A histidine in an exposed loop is the landmark of this site on an SCP domain-containing protein from leotiomyceta. The starting minibinder, 64 residues long, meets it with both backbone and side chains. Every structure and binding outcome here is a computed prediction, and nothing has been measured.

Target sequence: MMLPTKTSLLASFALLGATQAHYMDIIGDWRWRMGLYQLQYSSSLEANARKTVVDSNGQMIHQLNPGSYGQVLAPGGTSDNDFWRVLVGGWLCELPNAPGMNGVCAEASKGWYYGGQTGHAELMRSTQLKTIGCAQYKGIWACDLGY

Starting binder: MARLRLRFRGESFEVDLPESRDVPSYGVAEDGSRAEVWRKSNGLLRVLFYDPDGEFLAERLVAD

Predicted complex (target, then binder):
């Protein structure tokens, strides 16, 4: 183990905080804006989401592994800003007039095609599901939801 | 025609998106497992999975 450097210790802290905080903070902010209860982070749902995007290898294929009750997919990059665009533009803006959206979709919807569908927004606005975990691989985000 | 691509328990399914809430769409995997897909009134898709013998395995929600 090469822990004699402060870089190794800092990397450990950054990894722990980044993997659990970033996308969950964005989801939490938007659920709060929409007047909805907070979803709880689930490491098992995150692992299921990761398995989905890794096994799909850049393709939009749902994989409904044990423990996952619902799933949404969208193309997007790895940064927090990229996840913001996926969540808000790709999923929530399917219902642009829903409570909490407050006109954000005028810009956030650019580049997204919904085809008359609302299922992503409905799932991300769920008042029945309790837990969530997300992952990204090769340009595809997945979020898995459960009870 | 738009198709939903799913994996469940190592099997793959391609299922036409249901055109209405009243008529499900079906997919059959290589091992004989089945996926039955319903469109819910709120726009979500409800997927029911059955094993090759017709025994119910699971219900899942996806968005297309």
């Amino acid at each position: 183990m090469m822990l004699p450097t402060k870089t190794s210790l800092l990397a450990s802290f950054a990894l722990l905080g980044a993997t659990q905080a970033h996308y969950m903070d964005i989801i939490g902010d938007w659920r709060w804006r929409m007047g909805l209860y907070q979803l709880q982070y689930s490491s098992s749902l995150e692992a299921n989401a990761r398995k989905t995007v890794v096994d799909s290898n850049g393709q939009m294929i749902h994989q409904l592994n044990p423990g996952s009750y619902g799933q949404v997919l969208a193309p997007g990059g790895t940064s927090d800003n990229d996840f913001w665009r996926v969540l808000v533009g790709g999923w929530l803006c399917e219902l642009p007039n829903a409570p909490g959206m407050n006109g954000v979709c005028a810009e956030a919807s650019k580049g997204w095609y919904y085809g008359g569908q609302t299922g992503h927004a409905e799932l991300m606005r769920s008042t029945q599901l309790k837990t969530i975990g997300c992952a990204q691989y090769k340009g595809i985000w997945a979020c898995d939801l459960g009870y | 025609m738009a198709r939903l691509r799913l994996r469940f328990r190592g099997e793959s399914f391609e299922v036409d998106l249901p055109e209405s809430r009243d008529v499900p769409s079906y997919g059959v995997a290589e091992d004989g497992s089945r996926a039955e897909v319903w469109r819910k009134s709120n726009g979500l898709l409800r997927v029911l999975f059955y094993d090759p013998d017709g025994e119910f395995l699971a219900e899942r929600l996806v968005a297309d």

The histidine is target H62. The binder's first strand pairs with the backbone of H62 and nearby L64, while its last strand pairs with target Y69 and Q71. Binder residues 42, 44 and 63 face a target helix that includes G119, E122 and L123. Each variant is built on the current lead, the best design so far, and compared with it.

## Variant 1: positions 9 and 42

R9→Q changes a binder loop residue with no steady target contact, and N42→D changes one that rests against target E122. The pair is inferior by the score. D42 only grazes target G116, Q117 and T118, and binder E59 loses its hydrogen bond to target Y69. An acid near E122 may be unwelcome, though the two swaps cannot be separated.

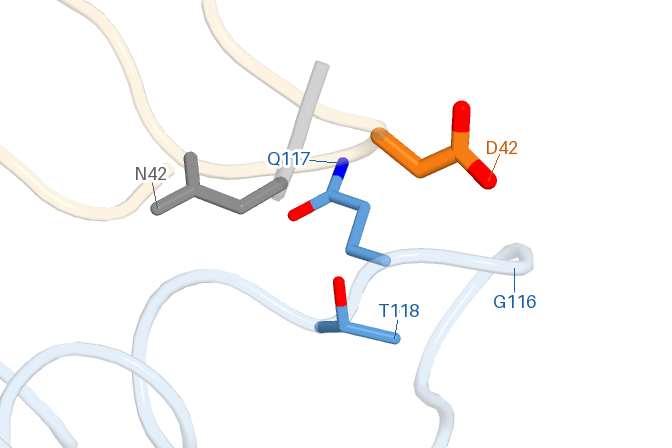
N42→D near target G116, Q117 and T118, with the old binder laid onto the new pose; the old side chain is gray, the new one orange and the target blue. The close-ups each come from a single predicted structure, whose polar contacts are dashed; the text counts only contacts that most of the models share.

## Variant 2: position 64

The binder's last residue lies against target Q117, and D64→N removes its side-chain charge. This variant is superior by the score and becomes the current lead. N64 hydrogen-bonds to Q117, plausibly because an amide can donate as well as accept. Binder S41 and N42 gain hydrogen bonds to target E122 and the G116 backbone, respectively, while R7 loses one to the target's D55 backbone.

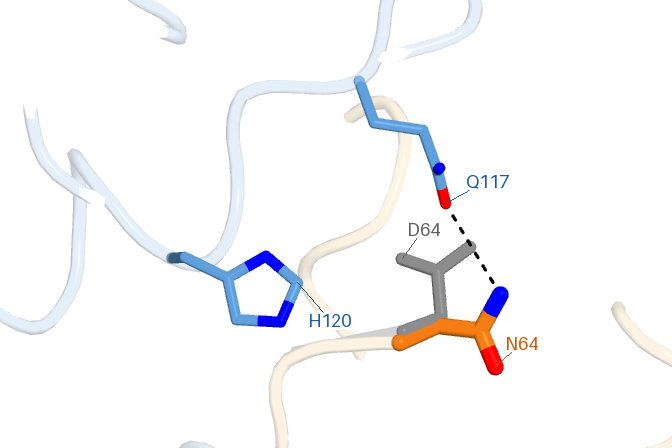
D64→N with target Q117 and H120.

## Variant 3: positions 6, 42, 61 and 63

L6→E replaces a leucine touching target H62, and N42→Q lengthens a residue lying along target G116 to G119. L61→M alters a strand residue against target Y69 and L123, while A63→L enlarges one beside target G119 and H120. By the score, the result is far inferior. The prediction cannot place this binder with confidence. Crowding at 63 is one possibility among several.

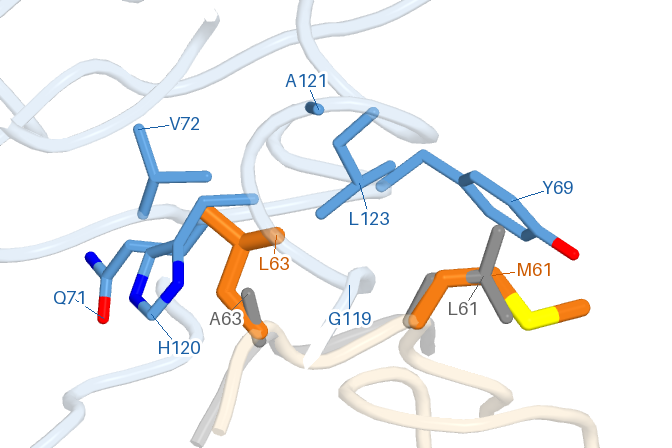
A63→L and L61→M laid onto the earlier pose, with target residues including Y69, Q71, G119, H120 and L123.

## Variant 4: position 42

N42→D comes alone here, replacing an asparagine that touches target G116 and Q117 and shares backbone hydrogen bonds with T118 and G119. The score rates it far inferior. D42 keeps a backbone bond to T118 but gives up the rest and sits against target E122. Lost contacts and neighboring negative charges probably both cost something in this setting.

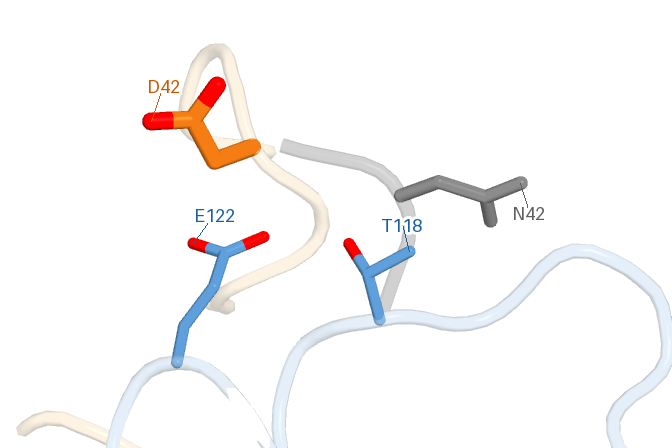
N42→D with target T118 and E122, the old binder laid onto the new pose.

## Variant 5: positions 7, 42, 61 and 64

Three tyrosines arrive through R7→Y, N42→Y and N64→Y, along with L61→I. In the current lead, R7 touches target I61 and Q63, N42 follows G116 to G119, N64 bonds to Q117, and L61 touches Y69 and L123. The combination proves far inferior by the score. Strand pairing survives and I61 keeps the leucine's contacts, but Y7 loses target I61 and Y64 holds Q117 through a backbone bond. These modest changes do not clearly explain so large a drop.

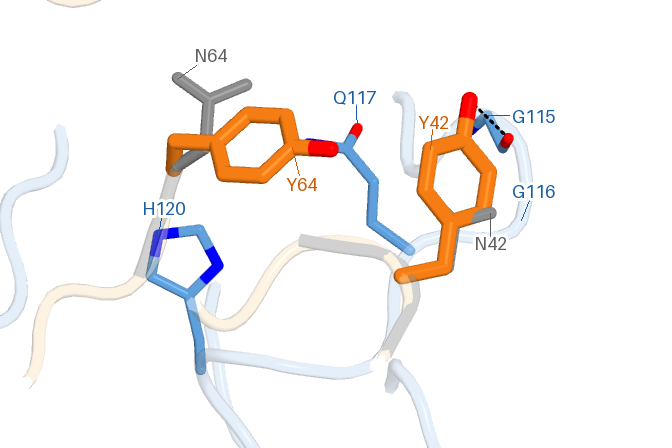
N42→Y and N64→Y with target G115, G116, Q117 and H120.

## Variant 6: positions 7, 44, 49 and 64

R7→E reverses a charge beside target I61 and Q63, and N64→D restores the acid next to Q117. L44→Q puts an amide against target G119, E122 and L123, while F49→L shrinks a residue touching target L64. This set is inferior by the score. E7 loses its pairing with H62, Q44 retains only G119, L49 has no steady contact, and D64 makes only glancing ones. Thinner hydrophobic packing may contribute, as may undoing the earlier gain at 64.

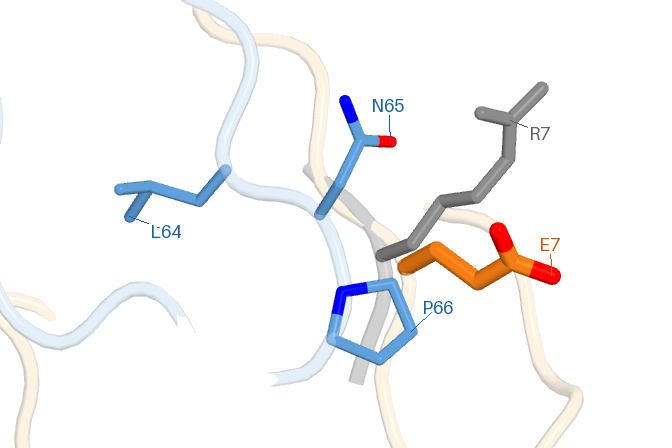
R7→E with target L64, N65 and P66, the old binder laid onto the new pose.

## Variant 7: positions 22 and 44

D22→E lengthens a loop residue with no steady target contact, and L44→I reshapes the side chain against target G119, E122 and L123. Superior by the score, this becomes the current lead, keeping both swaps. I44 touches the same residues, while binder N42 trades G116 and Q117 for E122, and S41 loses its bond to E122. Isoleucine's branching suits a strand and may improve the fit, though E22 could share the credit.

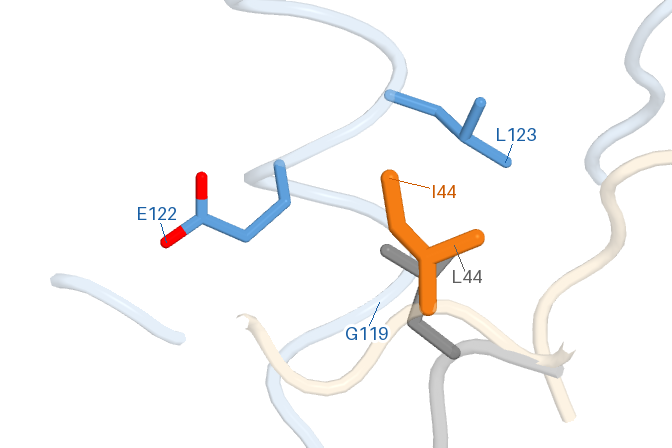
L44→I with target G119, E122 and L123.

## Variant 8: positions 28 and 42

V28→T changes a strand residue that makes no lasting target contact. With it comes N42→D, where the asparagine now touches target E122 and has a backbone bond to T118. The score is essentially level, so the current lead stays. D42 preserves both contacts despite the like charge. With G116 and Q117 already out of contact, there may be less to lose.

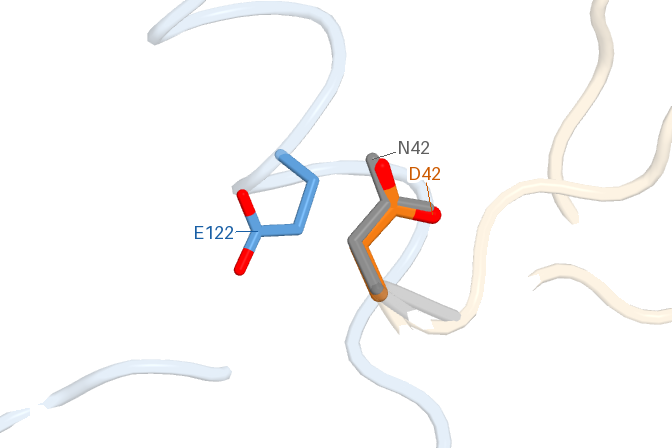
N42→D beside target E122.

## Variant 9: positions 18, 22, 44 and 50

I44→L returns leucine to the patch at target G119, E122 and L123. It comes with P18→I, E22→A and Y50→R, all at positions without steady target contacts. The score places this variant far below the current lead. L44 keeps the same partners and binder N42 even gains backbone bonds, so contacts do not explain the loss. An effect on the binder's own fold is possible.

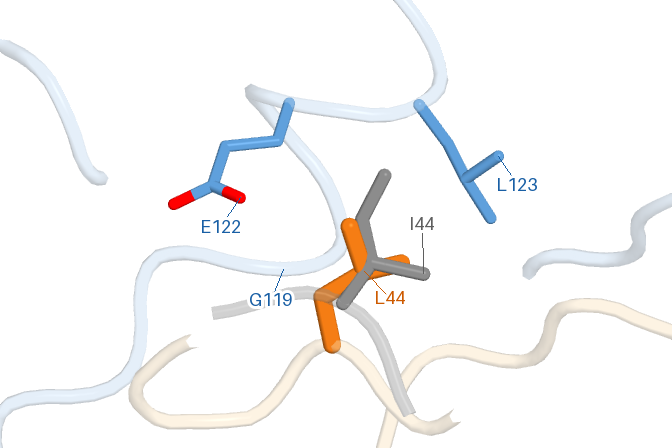
I44→L with target G119, E122 and L123.

## Variant 10: position 42

N42→D is now tested alone on the I44 design, where the asparagine contacts target T118 and E122. It comes out inferior by the score. D42 stays against E122 but loses the T118 bond, and binder I44 loses target G119, although G43 and A63 gain backbone bonds. Charge repulsion may be nudging the loop out of place.

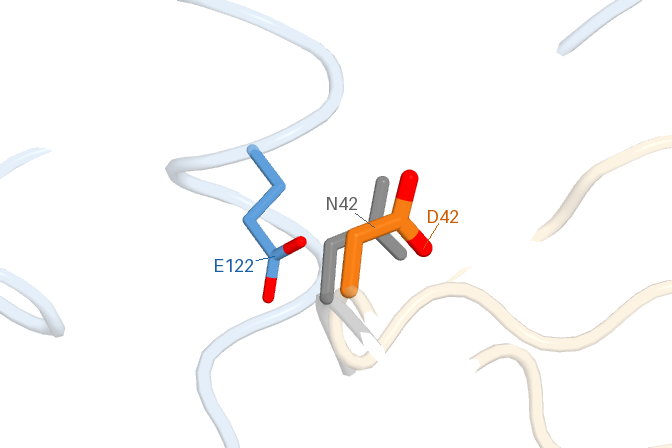
N42→D next to target E122.

## Variant 11: positions 18, 34, 40 and 42

P18→I, R34→V and K40→Q change residues with no steady hold on the target, and N42→D again replaces the asparagine at target T118 and E122. Together they are superior by the score, and all four enter the current lead. D42 keeps both contacts, still facing a like charge, and the other three add none. Since D42 alone was unfavorable, its companions probably compensate, perhaps through the binder's fold or overall charge.

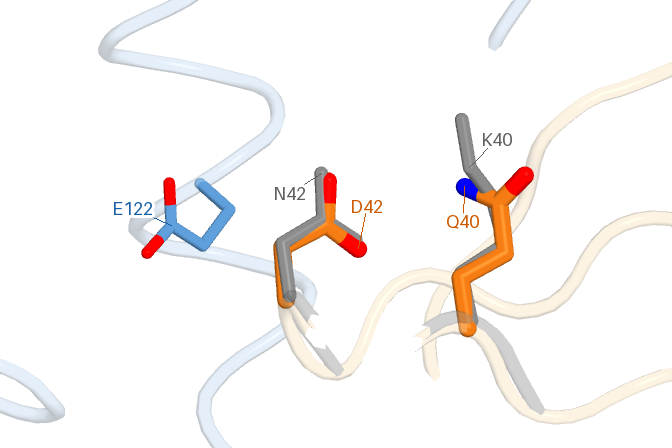
N42→D and K40→Q with target E122.

## Variant 12: position 44

I44→W puts the largest side chain where isoleucine meets target G119, E122 and L123. The tryptophan is far inferior by the score. It still touches E122 and L123 but loses G119. Glycine lets a neighbor approach the helix closely, and a bulky, rigid ring probably cannot settle into that space.

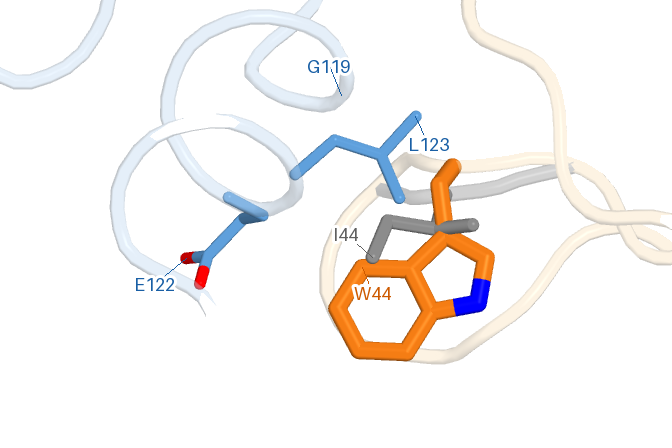
I44→W with target G119, E122 and L123.

## Variant 13: positions 43 and 63

G43→T adds a side chain where the binder skims target T118 and G119. A63→N enlarges a residue that touches G119 and H120 and has a backbone bond to target H62. By the score, this pair is far inferior. No reliable binding pose emerges. Both swaps add bulk near G119, so crowding is plausible, and this is the second variant to lose its pose with a larger residue at 63.

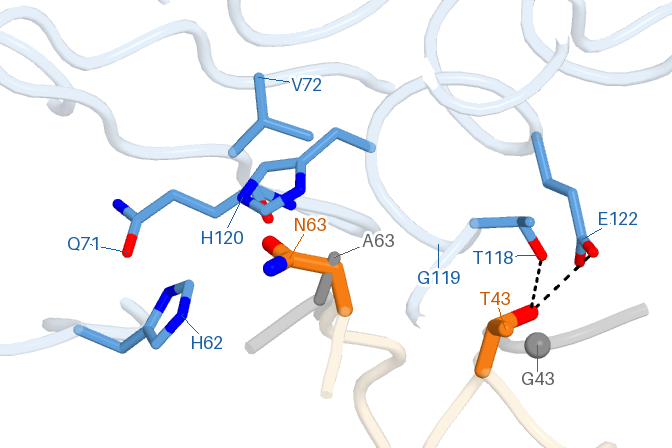
A63→N and G43→T with target residues including H62, T118, G119 and H120.

## Variant 14: position 62

On the binder's last strand, V62→F replaces a valine lying against target H62 and L64. The score finds this single swap far inferior. F62 touches the same two residues and binder A63 gains a backbone bond to target Q71, so lost contacts are not the explanation. The ring may simply fit poorly where valine sits comfortably.

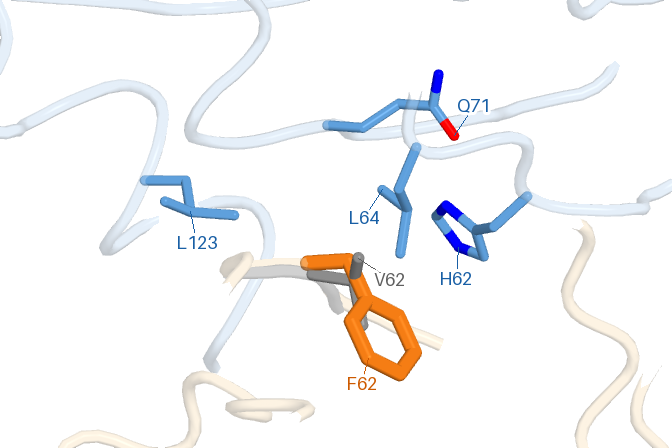
V62→F with target H62, L64, Q71 and L123.

## Variant 15: position 59

E59→Q neutralizes a strand residue that by now only brushes target Y69. The two designs are about even by the score, and the current lead is kept. Q59 makes the same faint contact, suggesting that charge matters little at this edge.

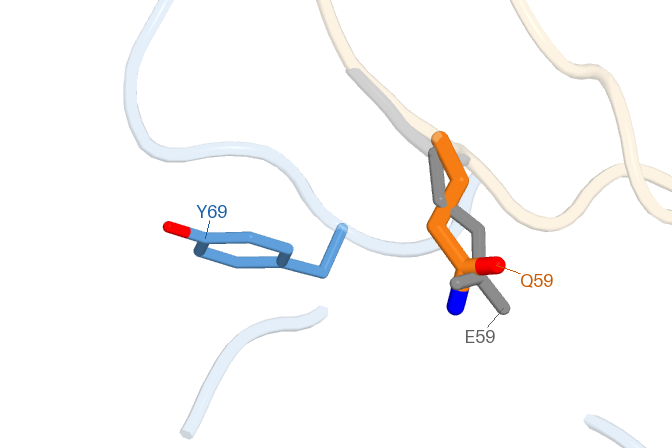
E59→Q with target Y69.

## Variant 16: positions 4, 6, 60 and 61

L4→A and L6→M change residues that touch target H62, the first only faintly. R60→Y replaces an arginine that lies against target L64 and Y69 and bonds to the S68 backbone, while L61→K replaces a leucine touching target L123. The variant is inferior by the score. M6 keeps H62, A4 loses it, and Y60 bonds to the backbone of target L64 and N65 but leaves Y69. K61 keeps its strand pairing without touching L123, and that lost hydrophobic contact may be part of the cost.

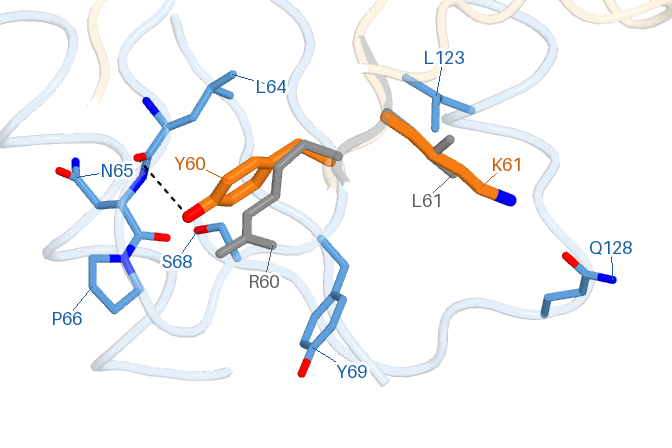
R60→Y and L61→K with target residues including L64, N65, S68, Y69 and L123.

## What this target wants

The best design overall is variant 11, far superior to the start by the score and with a confidently predicted interface. It carries P18→I, D22→E, R34→V, K40→Q, N42→D, L44→I and D64→N.

Final binder: MARLRLRFRGESFEVDLIESREVPSYGVAEDGSVAEVWRQSDGILRVLFYDPDGEFLAERLVAN

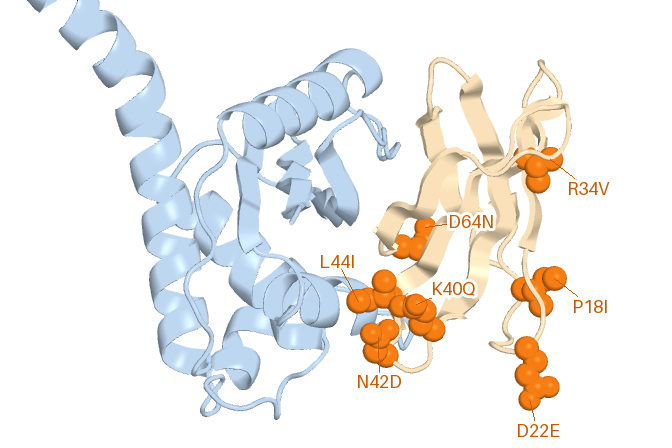
The whole final complex, with the target pale blue, the binder pale orange and side chains that differ from the start as orange spheres.

The predictions favor two strands anchored by backbone pairing: binder R5 and R7 with target H62 and L64, and binder L61 with target Y69 and Q71. Around them, hydrophobic binder residues L6, F8, F49 and V62 cover target H62 and L64, while R5 bonds to Q59 and R60 reaches S68 and Y69. Several of these were never varied alone, so their individual importance is inferred.

Against the helix, the predictions favor compact side chains: isoleucine at 44, leucine at 61, and probably glycine at 43 and alanine at 63. A neutral amide is preferred to an acid at 64, beside target Q117. Large aromatic rings at 44 and 62 are the clearest things to avoid. An acid at 42, facing target E122, also calls for caution: the best design contains one, yet it lowers predicted binding whenever it is introduced alone.